Edits to a minibinder against an SMc04008-like domain-containing protein

The target was the SMc04008-like domain-containing protein from Citromicrobium.

Target sequence: MSQSQDPLDQLDDAVAAAAFRRLVRHLRHRHDAQNIDLMGLAGFCRNCLADWIRDAGYEGDKAQARELIHGMSADEWKATRQTPATQEQIERMEASLRRNGPDLR

Starting binder sequence: ARRAFRRLLRRYRNDREIQSIFNALNLLGDMSDDEQDRISRRLIRLARRAARRAAGSNRRARRRIFRAFLRYRRALLQGDDDELDD

All structures and outcomes below were predicted by computation, and none was measured in an experiment.

Trial 1. The binder received Asn26Asp and Arg53Gln together and was predicted to bind more weakly than the starting design, which was kept. Asn26, in the binder's second helix, had only grazed the target's Asp51 and Lys62, whereas aspartate formed salt bridges with the target's Lys62 and Arg66. However, the binder's Asp30 lost its own bridge to Arg66 and its backbone hydrogen bond to the target's Gln82, so the new charge may have displaced an existing pairing. In the third helix, Gln53 lay against the target's Pro102 as arginine had. Neither edit could be blamed alone.

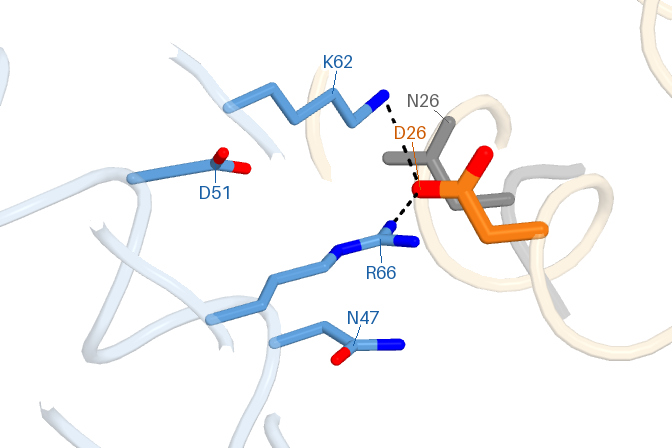
Asn26Asp near the target's Asn47, Asp51, Lys62 and Arg66, with the old side chain in gray, the new one in orange and target residues in blue. The close-ups each come from a single predicted structure, whose polar contacts are dashed; the text counts only contacts that most of the models share.

Trial 2. Ala24Leu was predicted to weaken binding greatly and was discarded. Ala24, in the second helix, sat at the edge of contact with the target's Met39, Met93 and Leu97. With leucine there, the binder could not be placed reliably on the target. Although leucine suits such hydrophobic neighbors chemically, it probably needed more room than they left.

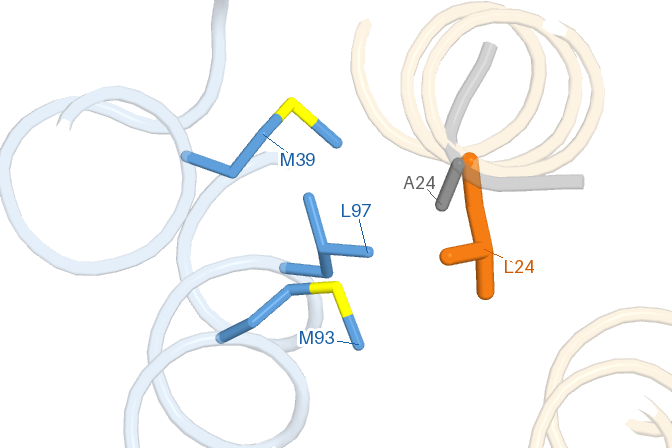
Ala24Leu beside the target's Met39, Met93 and Leu97.

Trial 3. With Arg53Leu, the binder was predicted to bind far more weakly, and the starting design remained the best design so far. Arg53 had rested against Pro102 in a target loop, but the leucine variant gave no dependable complex. A long, polar side chain may suit this position better than a branched hydrophobic one, though the original contact did not explain so large an effect.

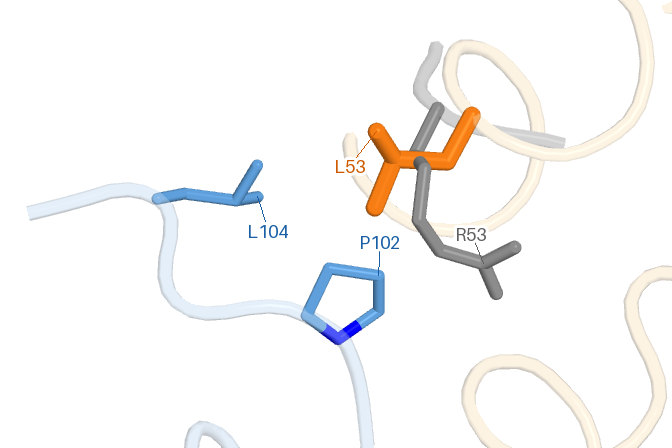
Arg53Leu near the target's Pro102 and Leu104.

Trial 4. Asn26Met gave a binder predicted to bind more tightly, and it became the best design so far. Where asparagine had made only glancing contact, methionine lay against the target's Asn47, Lys62 and Arg66. Its flexible, uncharged side chain plausibly fitted along the hydrocarbon stems of the lysine and arginine. The binder's Asn23 also gained a hydrogen bond to the target's Asp51, while the binder's Tyr72 lost one to Lys62.

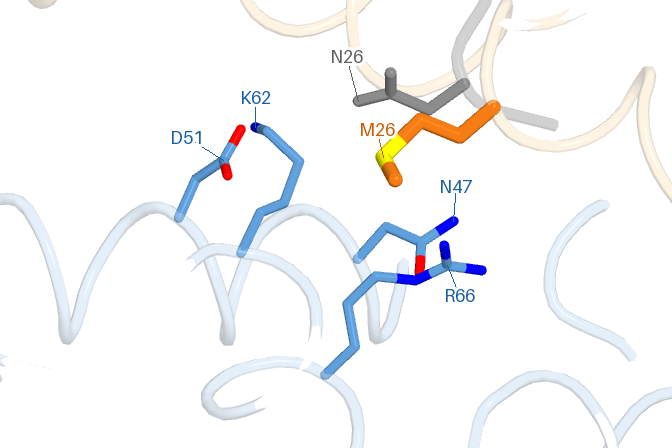
Asn26Met among the target's Asn47, Asp51, Lys62 and Arg66.

Trial 5. Met26Asn was combined with Leu84Phe, and the pair was predicted to bind more weakly, so Met26 and Leu84 stayed. The restored asparagine touched the target's Asn47 and hydrogen-bonded to its Lys62, but lacked methionine's contact with its Arg66. Leu84, in the binder's fifth helix, had brushed Lys62, whereas phenylalanine made no consistent contact. Undoing the previous gain could have accounted for the decline, and the effect of phenylalanine was not isolated.

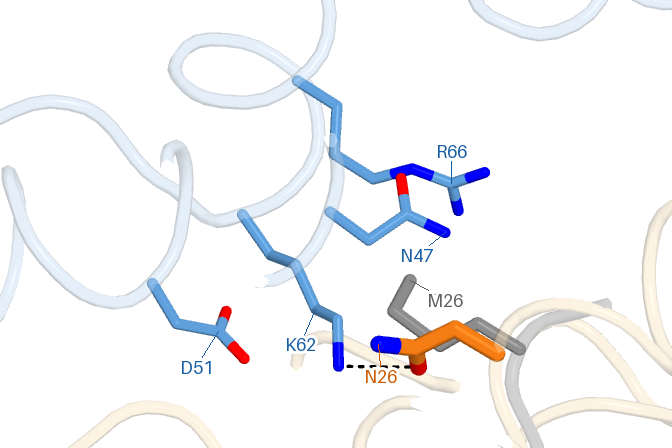
Met26Asn with the target's Asn47, Asp51, Lys62 and Arg66.

Trial 6. Tighter binding was predicted for Met31Arg, which was carried forward with Met26. Met31, in the loop between the binder's second and third helices, had scarcely reached the target's Ala85. Arginine lay along the target's Gln82 and hydrogen-bonded to the backbone of its Thr83. A long hydrogen-bond donor seemed well matched to this target loop, where backbone carbonyls can serve as partners. The binder's Gly29 also gained a backbone hydrogen bond to Gln82 and its Leu43 met the target's Met93, although Met26 lost contact with the target's Lys62.

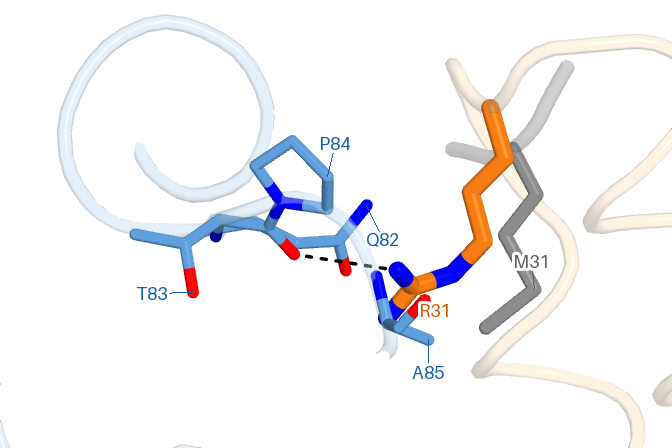
Met31Arg beside the target's Gln82, Thr83, Pro84 and Ala85.

Trial 7. Arg16Tyr and Leu76Ala together left predicted binding about the same, and neither was adopted. Tyr16, in the second helix, kept arginine's contact with the target's Asn100, reached its Trp52 and hydrogen-bonded to the backbone of its Gly43. Position 76, in the fourth helix, had no lasting target contact with either side chain. The tyrosine's gains may have been offset elsewhere, since the binder's Arg13 lost a hydrogen bond to the backbone of the target's Asp55 and Met26 lost contact with the target's Asn47.

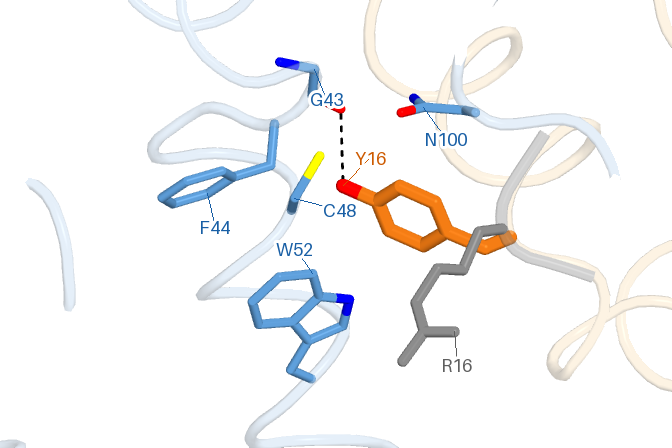
Arg16Tyr near the target's Gly43, Phe44, Cys48, Trp52 and Asn100.

Trial 8. The binder carrying Leu46Ser and Arg49Leu was predicted to bind much more weakly and was set aside. In the third helix, Leu46 had nestled against the target's Glu94, Leu97 and Arg98, and Arg49 had lain against Arg98 despite their shared positive charge. The variant's position on the target was too uncertain for new contacts to be assigned. Replacing a well-packed leucine with small, polar serine was a likely cause, but the edits were not tested separately.

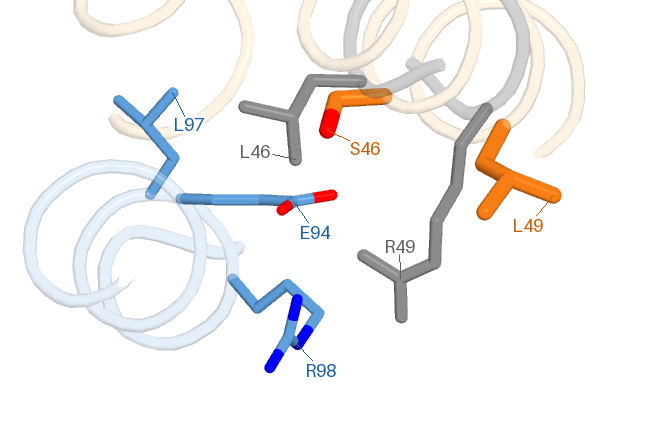
Leu46Ser and Arg49Leu facing the target's Glu94, Leu97 and Arg98.

Trial 9. Met26Asn with Asp86Asn was predicted to bind more tightly, and this variant, which retained Arg31, became the best design so far. Asn26 kept methionine's contacts with the target's Asn47 and Arg66, and added a hydrogen bond to its Lys62 and a backbone hydrogen bond to its Lys78. The binder's Leu28 also gained a backbone hydrogen bond to Lys78, and its Leu84 settled against Lys62. Asp86Asn removed a negative charge at the binder's C-terminal end, but neither side chain there made a stable target contact. The contrast with trial 5 suggested that the preference at position 26 depended on the rest of the binder, though neither edit could be credited alone.

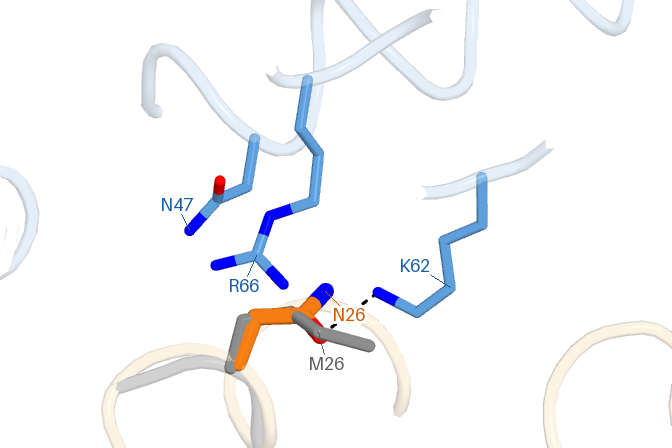
Met26Asn beside the target's Asn47, Lys62 and Arg66.

Trial 10. Ala24Val was predicted to bind far more weakly than the best design so far and was not kept. Alanine had lightly touched the target's Met39 and Leu97, while valine pressed against its Met39 and Met93. Nearby, the binder's Asn23 lost its hydrogen bond to the backbone of the target's Asn47, and Asn26 lost its hold on the target's Asn47 and Lys62. Even this modest added bulk appeared to shift the second helix away from its polar partners.

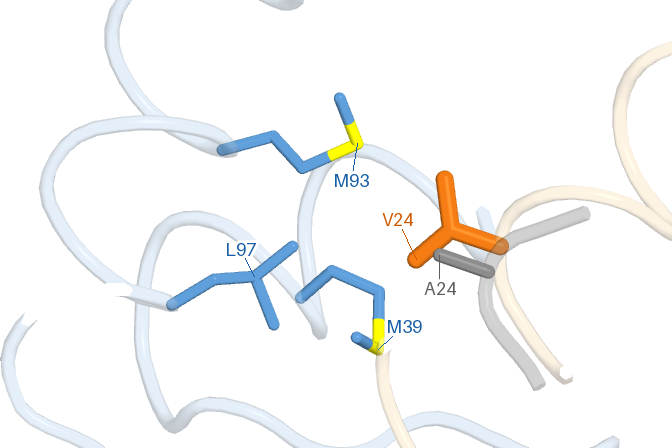
Ala24Val next to the target's Met39, Met93 and Leu97.

Trial 11. Much weaker binding was predicted for Ser20Arg, so serine was retained. Ser20, a turn before Ala24 on the second helix, had hydrogen-bonded to the target's Asn100. No trustworthy arrangement emerged with arginine. It was probably too large for a site that suited a short hydroxyl group, and the target's nearby Arg98 and Arg99 may have disfavored its charge.

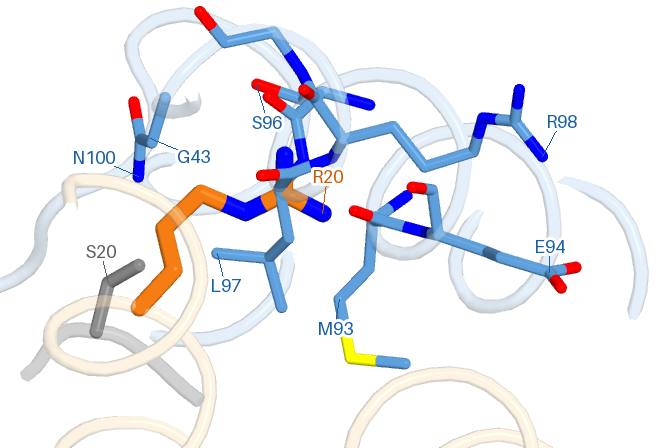
Ser20Arg laid onto the earlier design's pose, with the target's Gly43, Met93, Leu97, Arg98, Arg99 and Asn100 among the residues drawn.

Trial 12. Arg49Asp made little difference to predicted binding and was not carried forward. Aspartate replaced arginine's side-by-side contact with the target's Arg98 with a salt bridge. At the same time, the binder's Arg45 came close to Arg98, and repulsion between them may have cancelled the benefit. Arginine was evidently dispensable at position 49, which pointed toward Leu46Ser in trial 8 without clearing Arg49Leu.

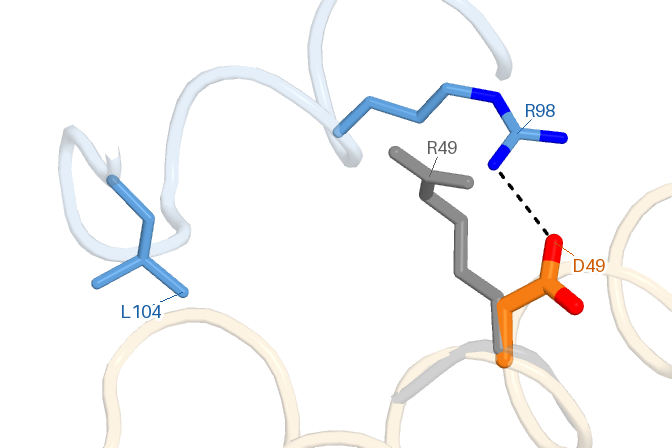
Arg49Asp near the target's Arg98 and Leu104.

Trial 13. Arg16Phe and Arg45Leu, made together, were predicted to bind more weakly and were dropped. Phe16 touched the target's Asn100 as arginine had, but lacked the hydroxyl that let tyrosine hydrogen-bond in trial 7. In the third helix, Leu45 gave up arginine's salt bridge with the target's Glu94 and found no regular partner. The binder's Leu28 and Arg31 also lost hydrogen bonds to the target's Lys78 and Gln82, respectively. The missing salt bridge was a plausible cause, although it was not isolated.

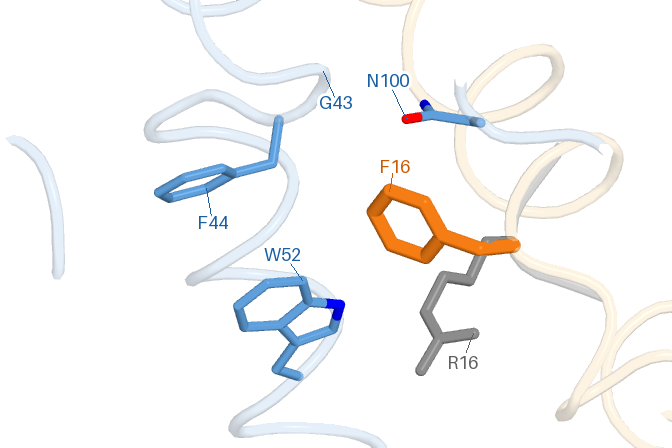
Arg16Phe near the target's Gly43, Phe44, Trp52 and Asn100.

Trial 14. After Asp30Glu, the binder was predicted to bind more weakly, and aspartate stayed. Both side chains, in the loop following the second helix, lay against the target's Lys78, but the longer glutamate also approached the target's negatively charged Asp75. The binder's Asn26 lost its interactions with the target's Lys62 and Arg66, and its Leu27 parted from the target's Met93. Charge repulsion may have unsettled this stretch of the binder.

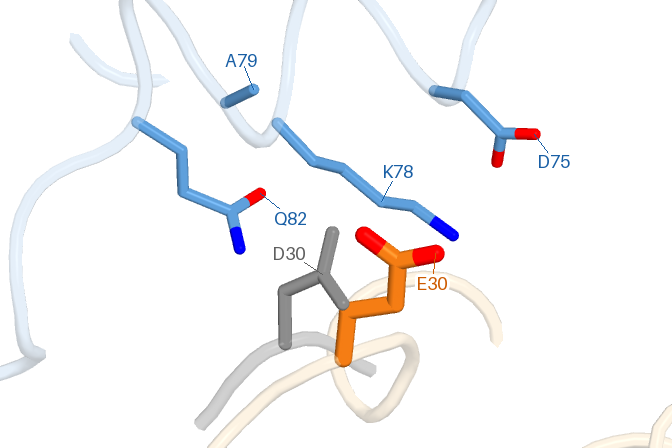
Asp30Glu beside the target's Asp75, Lys78, Ala79 and Gln82.

Trial 15. Ala24Met was predicted to bind far more weakly and was rejected. Unlike alanine, methionine made full contact with the target's Ile36, Met39, Met93 and Leu97. Yet the binder's Asn23 and Asn26 lost interactions with the target's Asn47, and its Leu27 again left Met93. Together with leucine and valine, this suggested that the limit at position 24 was size, since even a flexible side chain disturbed its neighbors.

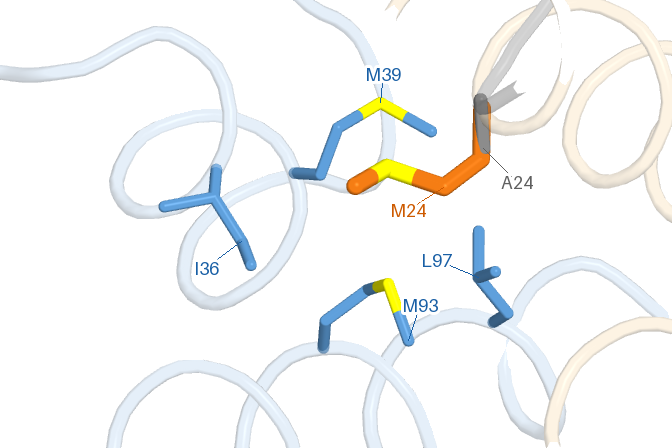
Ala24Met among the target's Ile36, Met39, Met93 and Leu97.

Trial 16. For Glu17Ala, predicted binding was much weaker, and the best design so far was unchanged. Glu17, in the second helix, had lain against the target's Asn100 and Gly101, which alanine hardly reached. The binder's Leu28, Arg31 and Arg49 also lost interactions with the target's Lys78, Gln82 and Arg98, respectively. Glutamate may have helped set the binder's overall position, but its local contacts did not fully explain the size of the loss.

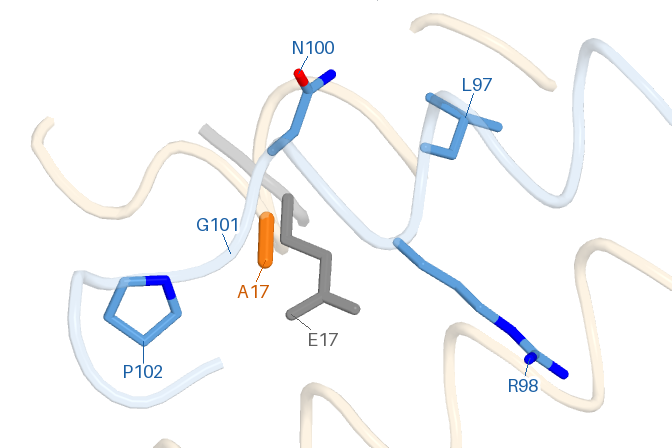
Glu17Ala near the target's Leu97, Arg98, Asn100, Gly101 and Pro102.

The best design overall came from trial 9. It differed from the start only by Met31Arg and Asp86Asn, since position 26 had returned to asparagine. It was predicted to bind far more tightly than the starting design, with a confidently modelled interface.

Final binder sequence: ARRAFRRLLRRYRNDREIQSIFNALNLLGDRSDDEQDRISRRLIRLARRAARRAAGSNRRARRRIFRAFLRYRRALLQGDDDELDN

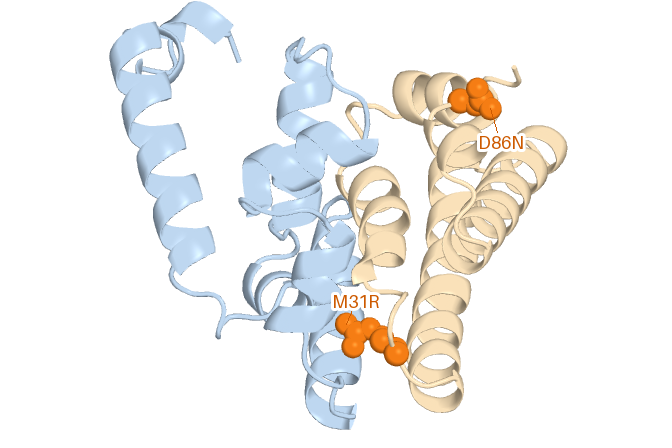
The whole final complex, with the target in pale blue, the binder in pale orange and the side chains that differ from the start as orange spheres.

For this target, the predictions favored an interface carried by the binder's second and third helices and the loop between them. On the second helix, they favored glutamate at position 17 and a small hydrogen-bonding residue at 20, both by the target's Asn100, and alanine at 24, facing its Met39 and Leu97. The binder's Asn23 and Asn26 supplied hydrogen bonds around the target's Asn47, Asp51 and Lys62, although methionine was preferred at 26 before Arg31 and Asn86 were present. In the loop, the predictions favored the short aspartate at 30 and arginine at 31, reaching the target's Gln82 and Thr83.

The final model also placed the binder's hydrophobic Leu27, Ile39, Leu43 and Leu46 against a target surface including Ile36, Ile90, Met93 and Leu97, and paired its Arg42 and Arg45 with the target's acidic Glu91 and Glu94 patch. Of these binder positions, only 45 and 46 were edited, each with another change. Position 49 tolerated either charge. The predictions argued against added bulk at 20 or 24, alanine at 17, leucine at 53 and an acid reaching toward the target's Asp75. New contacts often brought no predicted gain when established ones nearby were lost.